# Reading an interface, swap by swap: a minibinder for a PRC-barrel protein

The target is a PRC-barrel domain-containing protein from Bacillales.

Target sequence: MRSSQDVLGLPIVAVSSGKQLGIVRDLLFDDRQRLFGLLVESKSWIKRRRYIPREHIVSFGPDAVTVDSEDAVETLEETYDEVVGVCSGKHKLKGLPVLTVTGSELGRLENVYFLEEMGTLIGYELTDGFLTDLKEGRKTLHPAERLTWGDDALIVPGDVTPESTPVSDRK

Starting binder sequence: MSAERRRLLRELRRYEKEAFVLEEEQFRLFLLKFKAKARGDGASAARFQRRLAEVMAEYKAVVAKIREVERRLQ

Predicted complex (target, then binder):
Amino acid sequence: MRSSQDVLGLPIVAVSSGKQLGIVRDLLFDDRQRLFGLLVESKSWIKRRRYIPREHIVSFGPDAVTVDSEDAVETLEETYDEVVGVCSGKHKLKGLPVLTVTGSELGRLENVYFLEEMGTLIGYELTDGFLTDLKEGRKTLHPAERLTWGDDALIVPGDVTPESTPVSDRK
Amino acid sequence: MSAERRRLLRELRRYEKEAFVLEEEQFRLFLLKFKAKARGDGASAARFQRRLAEVMAEYKAVVAKIREVERRLQ
């Protein structure tokens, strides 16, 4: 199990050569809310978006993401409109308000948890601001059903009771 | 659609439900372990980690079955 914030910024290394292919810029999820791949950080003069498809990822290590070969890097096609980033793109997840179906705001999305085997997004970590988080911890959701990913909000199905977790010791 | 294909799709849905239960259990145990570590309860953290390892092994086995059924549906 890994969190998005612990994977963002990691070097991407090919196991076949030991060569660094780039840095994780974002995690991309598909319309089934499963990991689609990793967006690779690009220089300002590179216009095509590059990504690592999920099937080429060998391991999410503590210090690097390993991939099978140097050829794991592909171009992200403009037609992948259903692909949603955590911290980048038009409809990014981070910072969206998380609402119940009754209209109560539980917080704003800060971080996600996923399982490496199938790329399943299994948990949502919410923030209520720096001072509130420090005093009370952050709310974590693992709903039995998928959240609705809207353009302006994430909608929690039914009544889900968040769990409070301490900040800063998650690694 | 053949009877074999219908049977494989039913089997796939069954494994996917099993995987979902094991996915939720992994996250629950992860949070319990994290909270135990945060309060300095090393005995509980070790107990949660052992149970988490068992659930992870079960999950990997179910994922392998899903991949096999998916391959047969090709």

All structures and binding outcomes here are computational predictions, and none has been measured in the laboratory.

## Round 1

What happens to the starting design when E23V replaces a glutamate in the binder's first helix with valine?

Predicted affinity is far lower. Glu23 lies against the target's strand residues Leu115 and Thr120 and hydrogen-bonds to Thr120. Valine is shorter and its side chain cannot form that bond, which may be why the variant has no reliable modelled position on the target. The starting design remains the template, the best design so far and the basis for the next swap.

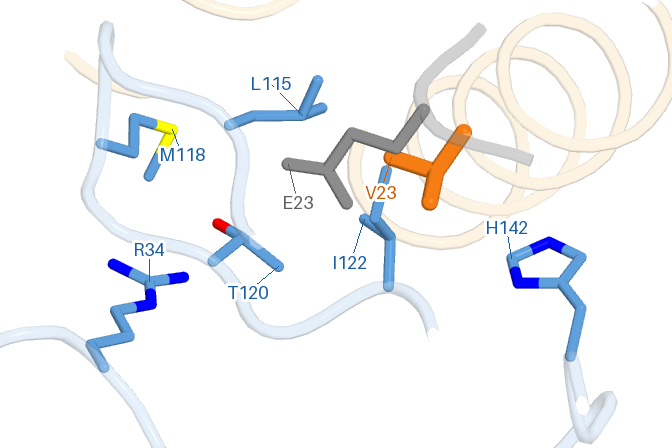
E23V is shown near the target's Leu115 and Thr120, with the old side chain gray, the new one orange and target residues blue. Dashes in these pictures mark polar contacts in a single prediction; a bond that most other predictions lack is treated as absent in the text.

## Round 2

How does the binder fare with F34M in helix 1 and G42A in helix 2, made together?

The pair gives higher predicted affinity and becomes the template. Phe34 rests against the target's Thr165, Pro166 and Arg170, whereas Met34 only grazes Asp169, Arg170 and Lys171. Neither Gly42 nor Ala42 keeps a lasting contact with the target.

These contacts do not explain the gain. Alanine generally favors a helix more than glycine does, so the binder's own fold may benefit, but neither swap is tested alone and neither can take the credit.

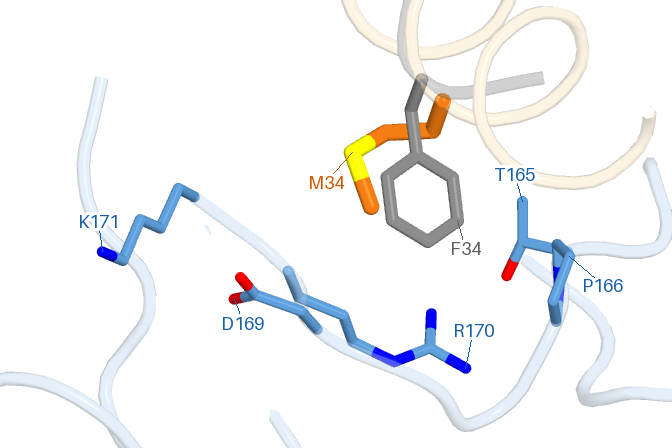
F34M is shown with the target's Thr165, Pro166, Asp169, Arg170 and Lys171.

## Round 3

Does adding a hydroxyl to an aromatic ring in helix 1, through F20Y, make a difference?

Predicted affinity is essentially unchanged. Phe20 leans on Ala144 in a target loop, and Tyr20 instead hydrogen-bonds to that residue's backbone. A new hydrogen bond need not be a net gain, since both partners give up bonds to water to make it, and that may be the case here. The template keeps Phe20.

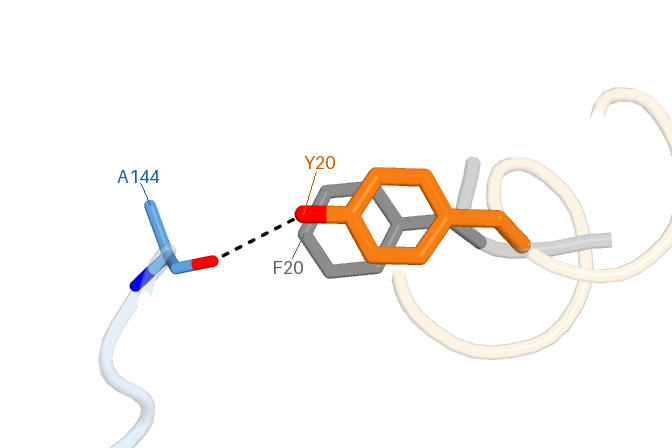
F20Y is shown beside the target's Ala144.

## Round 4

What follows when A38G removes a methyl group from helix 1?

The swap leaves predicted affinity about where it was. Ala38 sits against the target's Pro166, while glycine, with no side chain, only brushes it. This small nonpolar contact seems to contribute little. The swap is not carried forward.

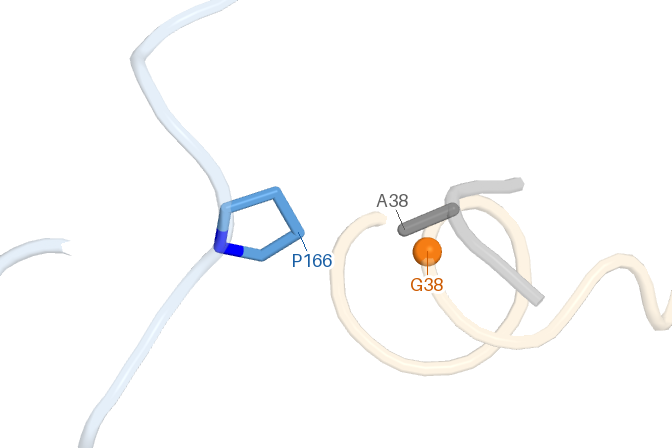
A38G is shown beside the target's Pro166.

## Round 5

What does F20R do by putting a long, positively charged side chain in place of the ring?

Predicted affinity is higher, and Arg20 joins the template. The binder gives up Phe20's contact with the target's Ala144, and the arginine finds no consistent partner in this round's model, so the contacts leave the gain unexplained. One possibility is that the position is fairly exposed and suits a water-loving side chain better than either aromatic ring.

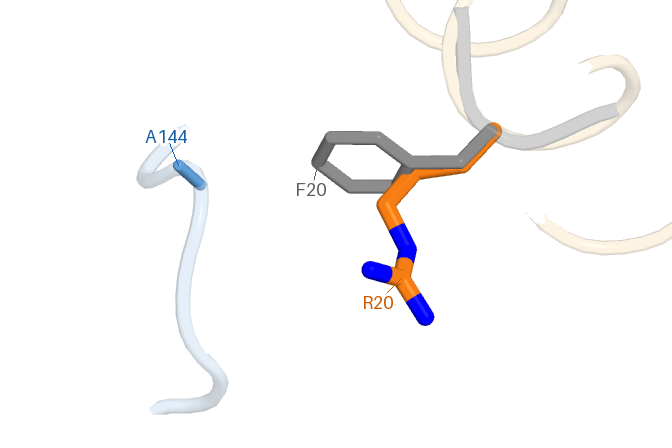
F20R is shown with the target's Ala144.

## Round 6

In helix 2, how does isoleucine compare with tyrosine when Y59I is made?

Predicted affinity is much lower with isoleucine. Tyr59 spreads its ring across the target's Leu115 and the loop residues Glu117 and Met118. With Ile59, the complex can no longer be modelled with confidence. Isoleucine is nonpolar but shorter and branched near the backbone, so it probably cannot cover the same surface. Tyr59 stays.

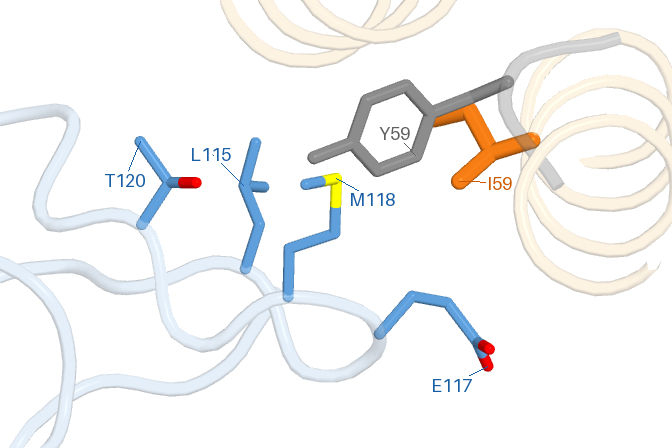
Y59I is shown with the target's Leu115, Glu117, Met118 and Thr120.

## Round 7

What is the effect of E23Y, which brings a large aromatic side chain to helix 1?

The result is a far lower predicted affinity, and the template is unchanged. Glu23's fit against the target's Leu115 and Thr120 gives way to an uncertain binding arrangement. Tyrosine can form hydrogen bonds, but its hydroxyl sits at the end of a bulky, rigid ring. Taken with valine in round 1, this suggests that the site needs glutamate's particular reach and polar tip to engage Thr120.

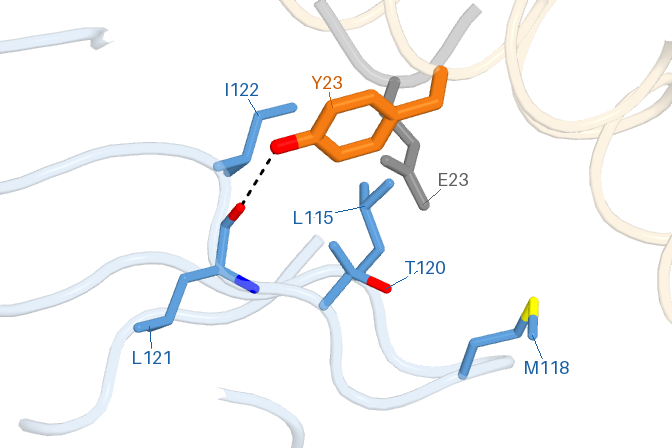
E23Y is shown with the target's Leu115, Met118, Thr120 and Ile122.

## Round 8

How does the design respond to F27L, an exchange of one hydrophobic residue for another in helix 1?

Leucine gives lower predicted affinity, so Phe27 is retained. The phenylalanine nestles among the target's Met1, Tyr113, Ile122, Gly123, Thr140 and His142. Leu27 still meets Met1, Tyr113, Ile122 and His142, but loses Gly123 and Thr140. The smaller side chain appears to have suitable chemistry while leaving part of the pocket unfilled.

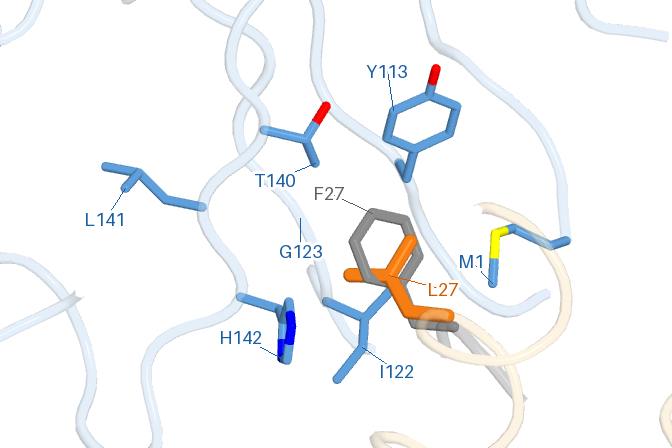
F27L is shown among the target's Met1, Tyr113, Ile122, Gly123, Thr140 and His142.

## Round 9

Where does Y59R, which places a positive charge on helix 2, leave the design?

It ends up with much lower predicted affinity and is set aside. Arginine might seem a natural partner for the target's Glu117, but Tyr59 also covers the nonpolar Leu115 and Met118, and the Arg59 variant yields no trustworthy model of the complex. Since neither isoleucine nor arginine substitutes, the broad aromatic face of tyrosine is probably what matters.

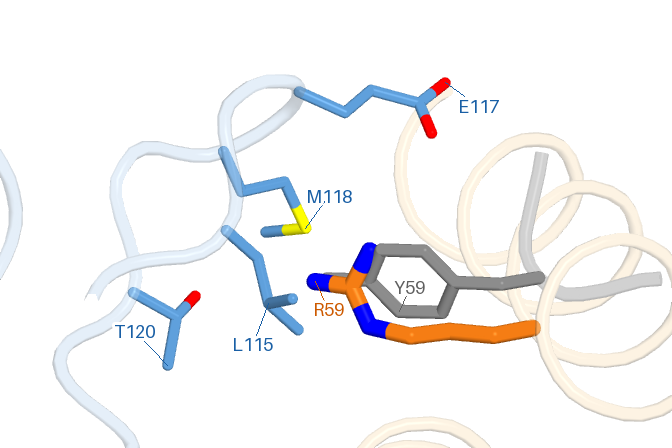
Y59R is shown with the target's Leu115, Glu117, Met118 and Thr120.

## Round 10

What comes of F27T, which puts a small, hydroxyl-bearing residue in helix 1?

Predicted affinity is far lower, and the template keeps Phe27. Where the ring reaches from the target's Met1 and Tyr113 across to Thr140 and His142, threonine gives no dependable placement of the binder at all. It is smaller and more polar than leucine, so it probably leaves still more of the pocket empty, in keeping with the larger loss.

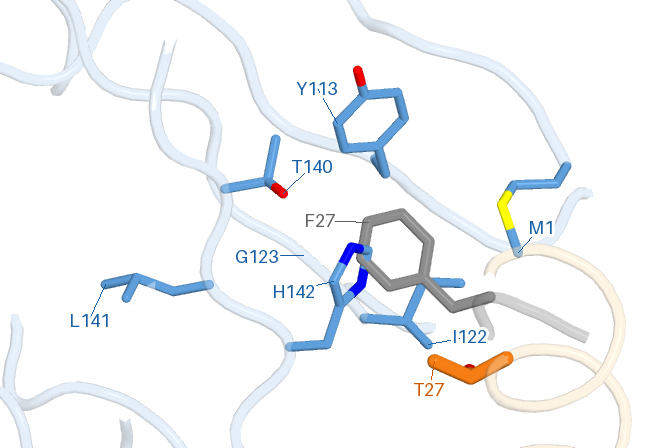
F27T is shown among the target's Met1, Tyr113, Ile122, Gly123, Thr140 and His142.

## Round 11

What happens when E24I trades an acidic side chain in helix 1 for a branched, nonpolar one?

This swap brings higher predicted affinity and enters the template. Glu24 only skims the target's Ile122 and Ala144, whereas Ile24 settles against Ala144. Elsewhere, the binder's Leu31 gains a contact with the target's His142. A hydrocarbon side chain plausibly suits alanine's methyl group better than a carboxylate does, and it can lie there without the cost of stripping water from a charge.

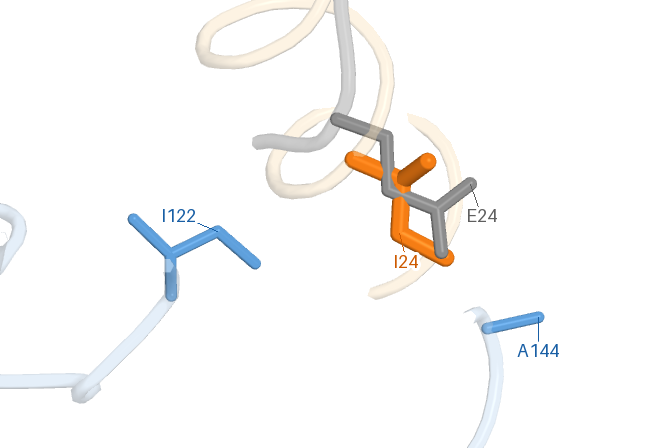
E24I is shown with the target's Ile122 and Ala144.

## Round 12

How does L31F, which enlarges a hydrophobic side chain in helix 1, compare with the template?

Its predicted affinity is lower. Leu31 touches the target's Thr140 and His142, and Phe31 keeps both while also reaching Thr165. The contacts alone do not account for the loss, though the rigid ring may fit this spot less comfortably. Touching more of the target is no guarantee of improvement, and Leu31 stays.

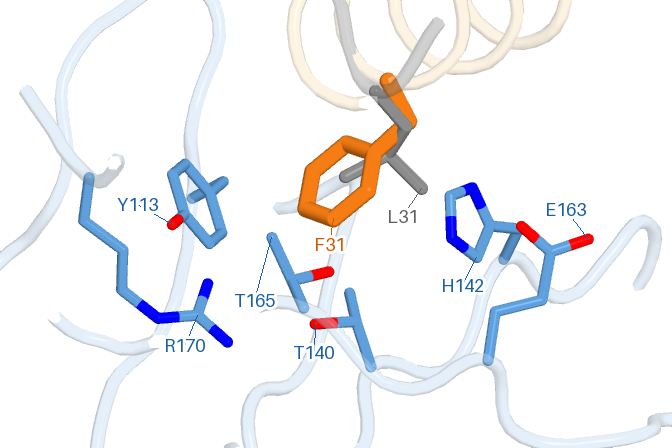
L31F is shown with the target's Thr140, His142, Glu163 and Thr165.

## Round 13

Does it matter if R14G strips a long side chain from helix 1?

There is no appreciable change in predicted affinity, and the template keeps Arg14. Neither arginine nor glycine engages the target steadily from this position. The binder's Leu31 does lose its contact with the target's His142, which hints that this contact is not the main source of the gain in round 11.

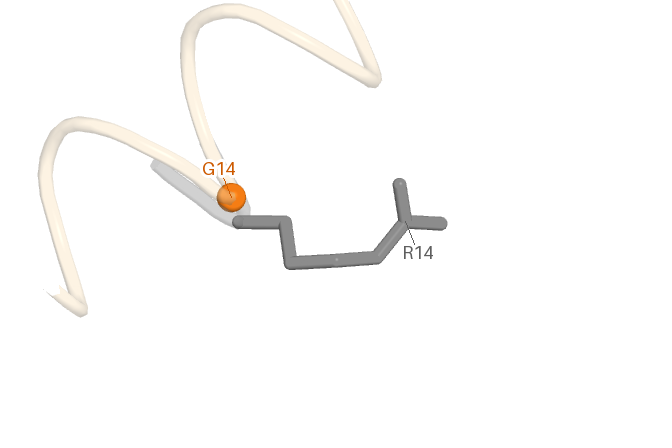
R14G is shown with no target residue near enough to be drawn.

## Round 14

What does the binder make of F27Q, which replaces a ring in helix 1 with a polar amide?

Predicted affinity is much lower, and the swap is dropped. Gln27 hydrogen-bonds to the backbone of the target's Ile122 and Pro143 and lies against Ile122 and His142, but it gives up Phe27's contacts with Met1, Tyr113, Gly123 and Thr140.

The rest of the interface shifts too. The binder's Phe30 picks up the target's His142, and Leu31 picks up Glu163. Meanwhile the binder's Ile24, Leu31 and Ile66 part from Ala144, Thr140 and Met118, respectively. The new hydrogen bonds apparently cannot make up for the lost ring, which may also help hold the binder in position.

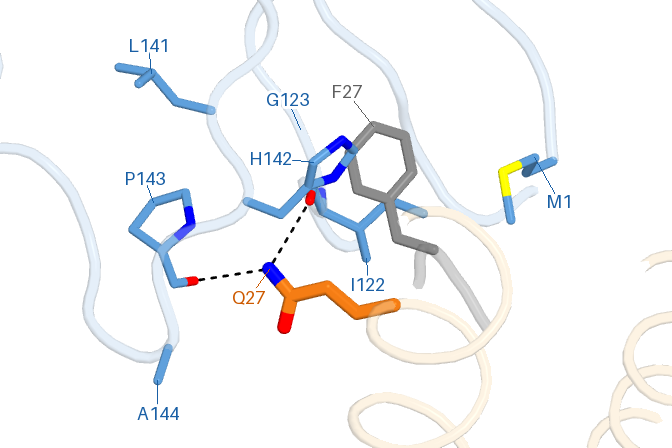
F27Q is shown with the target's Met1, Ile122, Gly123, His142 and Pro143.

## Round 15

How does a flexible, sulfur-containing side chain fare in helix 1 when F30M is made?

Methionine leaves predicted affinity lower, so Phe30 remains. Both residues contact the target's Met1 and Tyr113, so a change of partners is not the explanation. A flat, rigid ring may simply fit against Tyr113 more closely, and with less loss of freedom, than methionine's mobile chain.

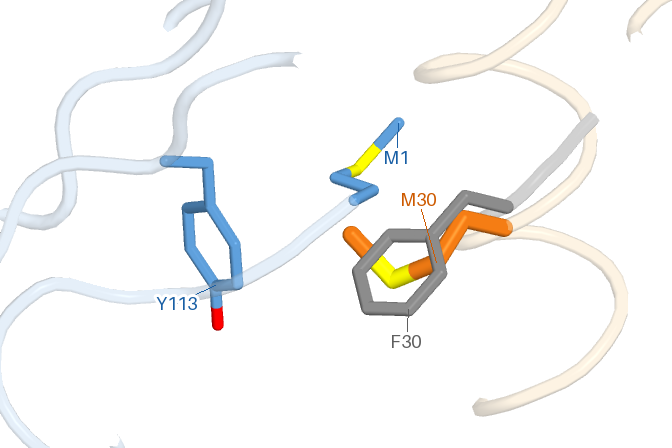
F30M is shown with the target's Met1 and Tyr113.

## The resulting design

The best design is the template from round 11, carrying F20R, E24I, F34M and G42A. Its predicted affinity is far higher than that of the starting design, and its interface is modelled with confidence.

Final binder sequence: MSAERRRLLRELRRYEKEARVLEIEQFRLFLLKMKAKARGDAASAARFQRRLAEVMAEYKAVVAKIREVERRLQ

In this model, the binder's Arg20 hydrogen-bonds to the backbone of the target's Pro143 and Ala144, and its Glu16 forms a salt bridge with the target's Arg32. The Arg20 bonds are not seen in round 5, so they are only a tentative explanation for that gain.

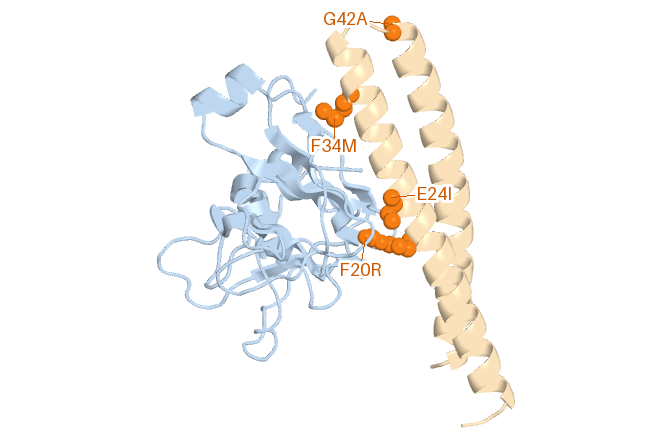
The final complex is shown with the target pale blue, the binder pale orange and the side chains that differ from the start as orange spheres.

## What the target wants from a binder

The predictions favor an interface built on three binder positions. Phe27 supplies a large nonpolar ring for the pocket around the target's Tyr113, Ile122 and His142. Glu23 lies against Leu115 and offers a hydrogen bond to Thr120. Tyr59 lays an aromatic face over Leu115, Glu117 and Met118.

Around these, the models prefer phenylalanine at 30, leucine at 31, a nonpolar isoleucine at 24 and arginine at 20. Met34 and Ala42 are supported only as a pair, while positions 14 and 38 tolerate glycine. The salt bridge from the binder's Lys35 to the target's Glu163 persists in the final model, as do helix 2's other contacts with Glu117 and Met118, but their importance is untested.

The predictions argue against smaller or polar residues at 27, valine or tyrosine at 23, isoleucine or arginine at 59, methionine at 30 and phenylalanine at 31. On this surface they favor a well-fitted side chain over one that merely adds a contact or a hydrogen bond.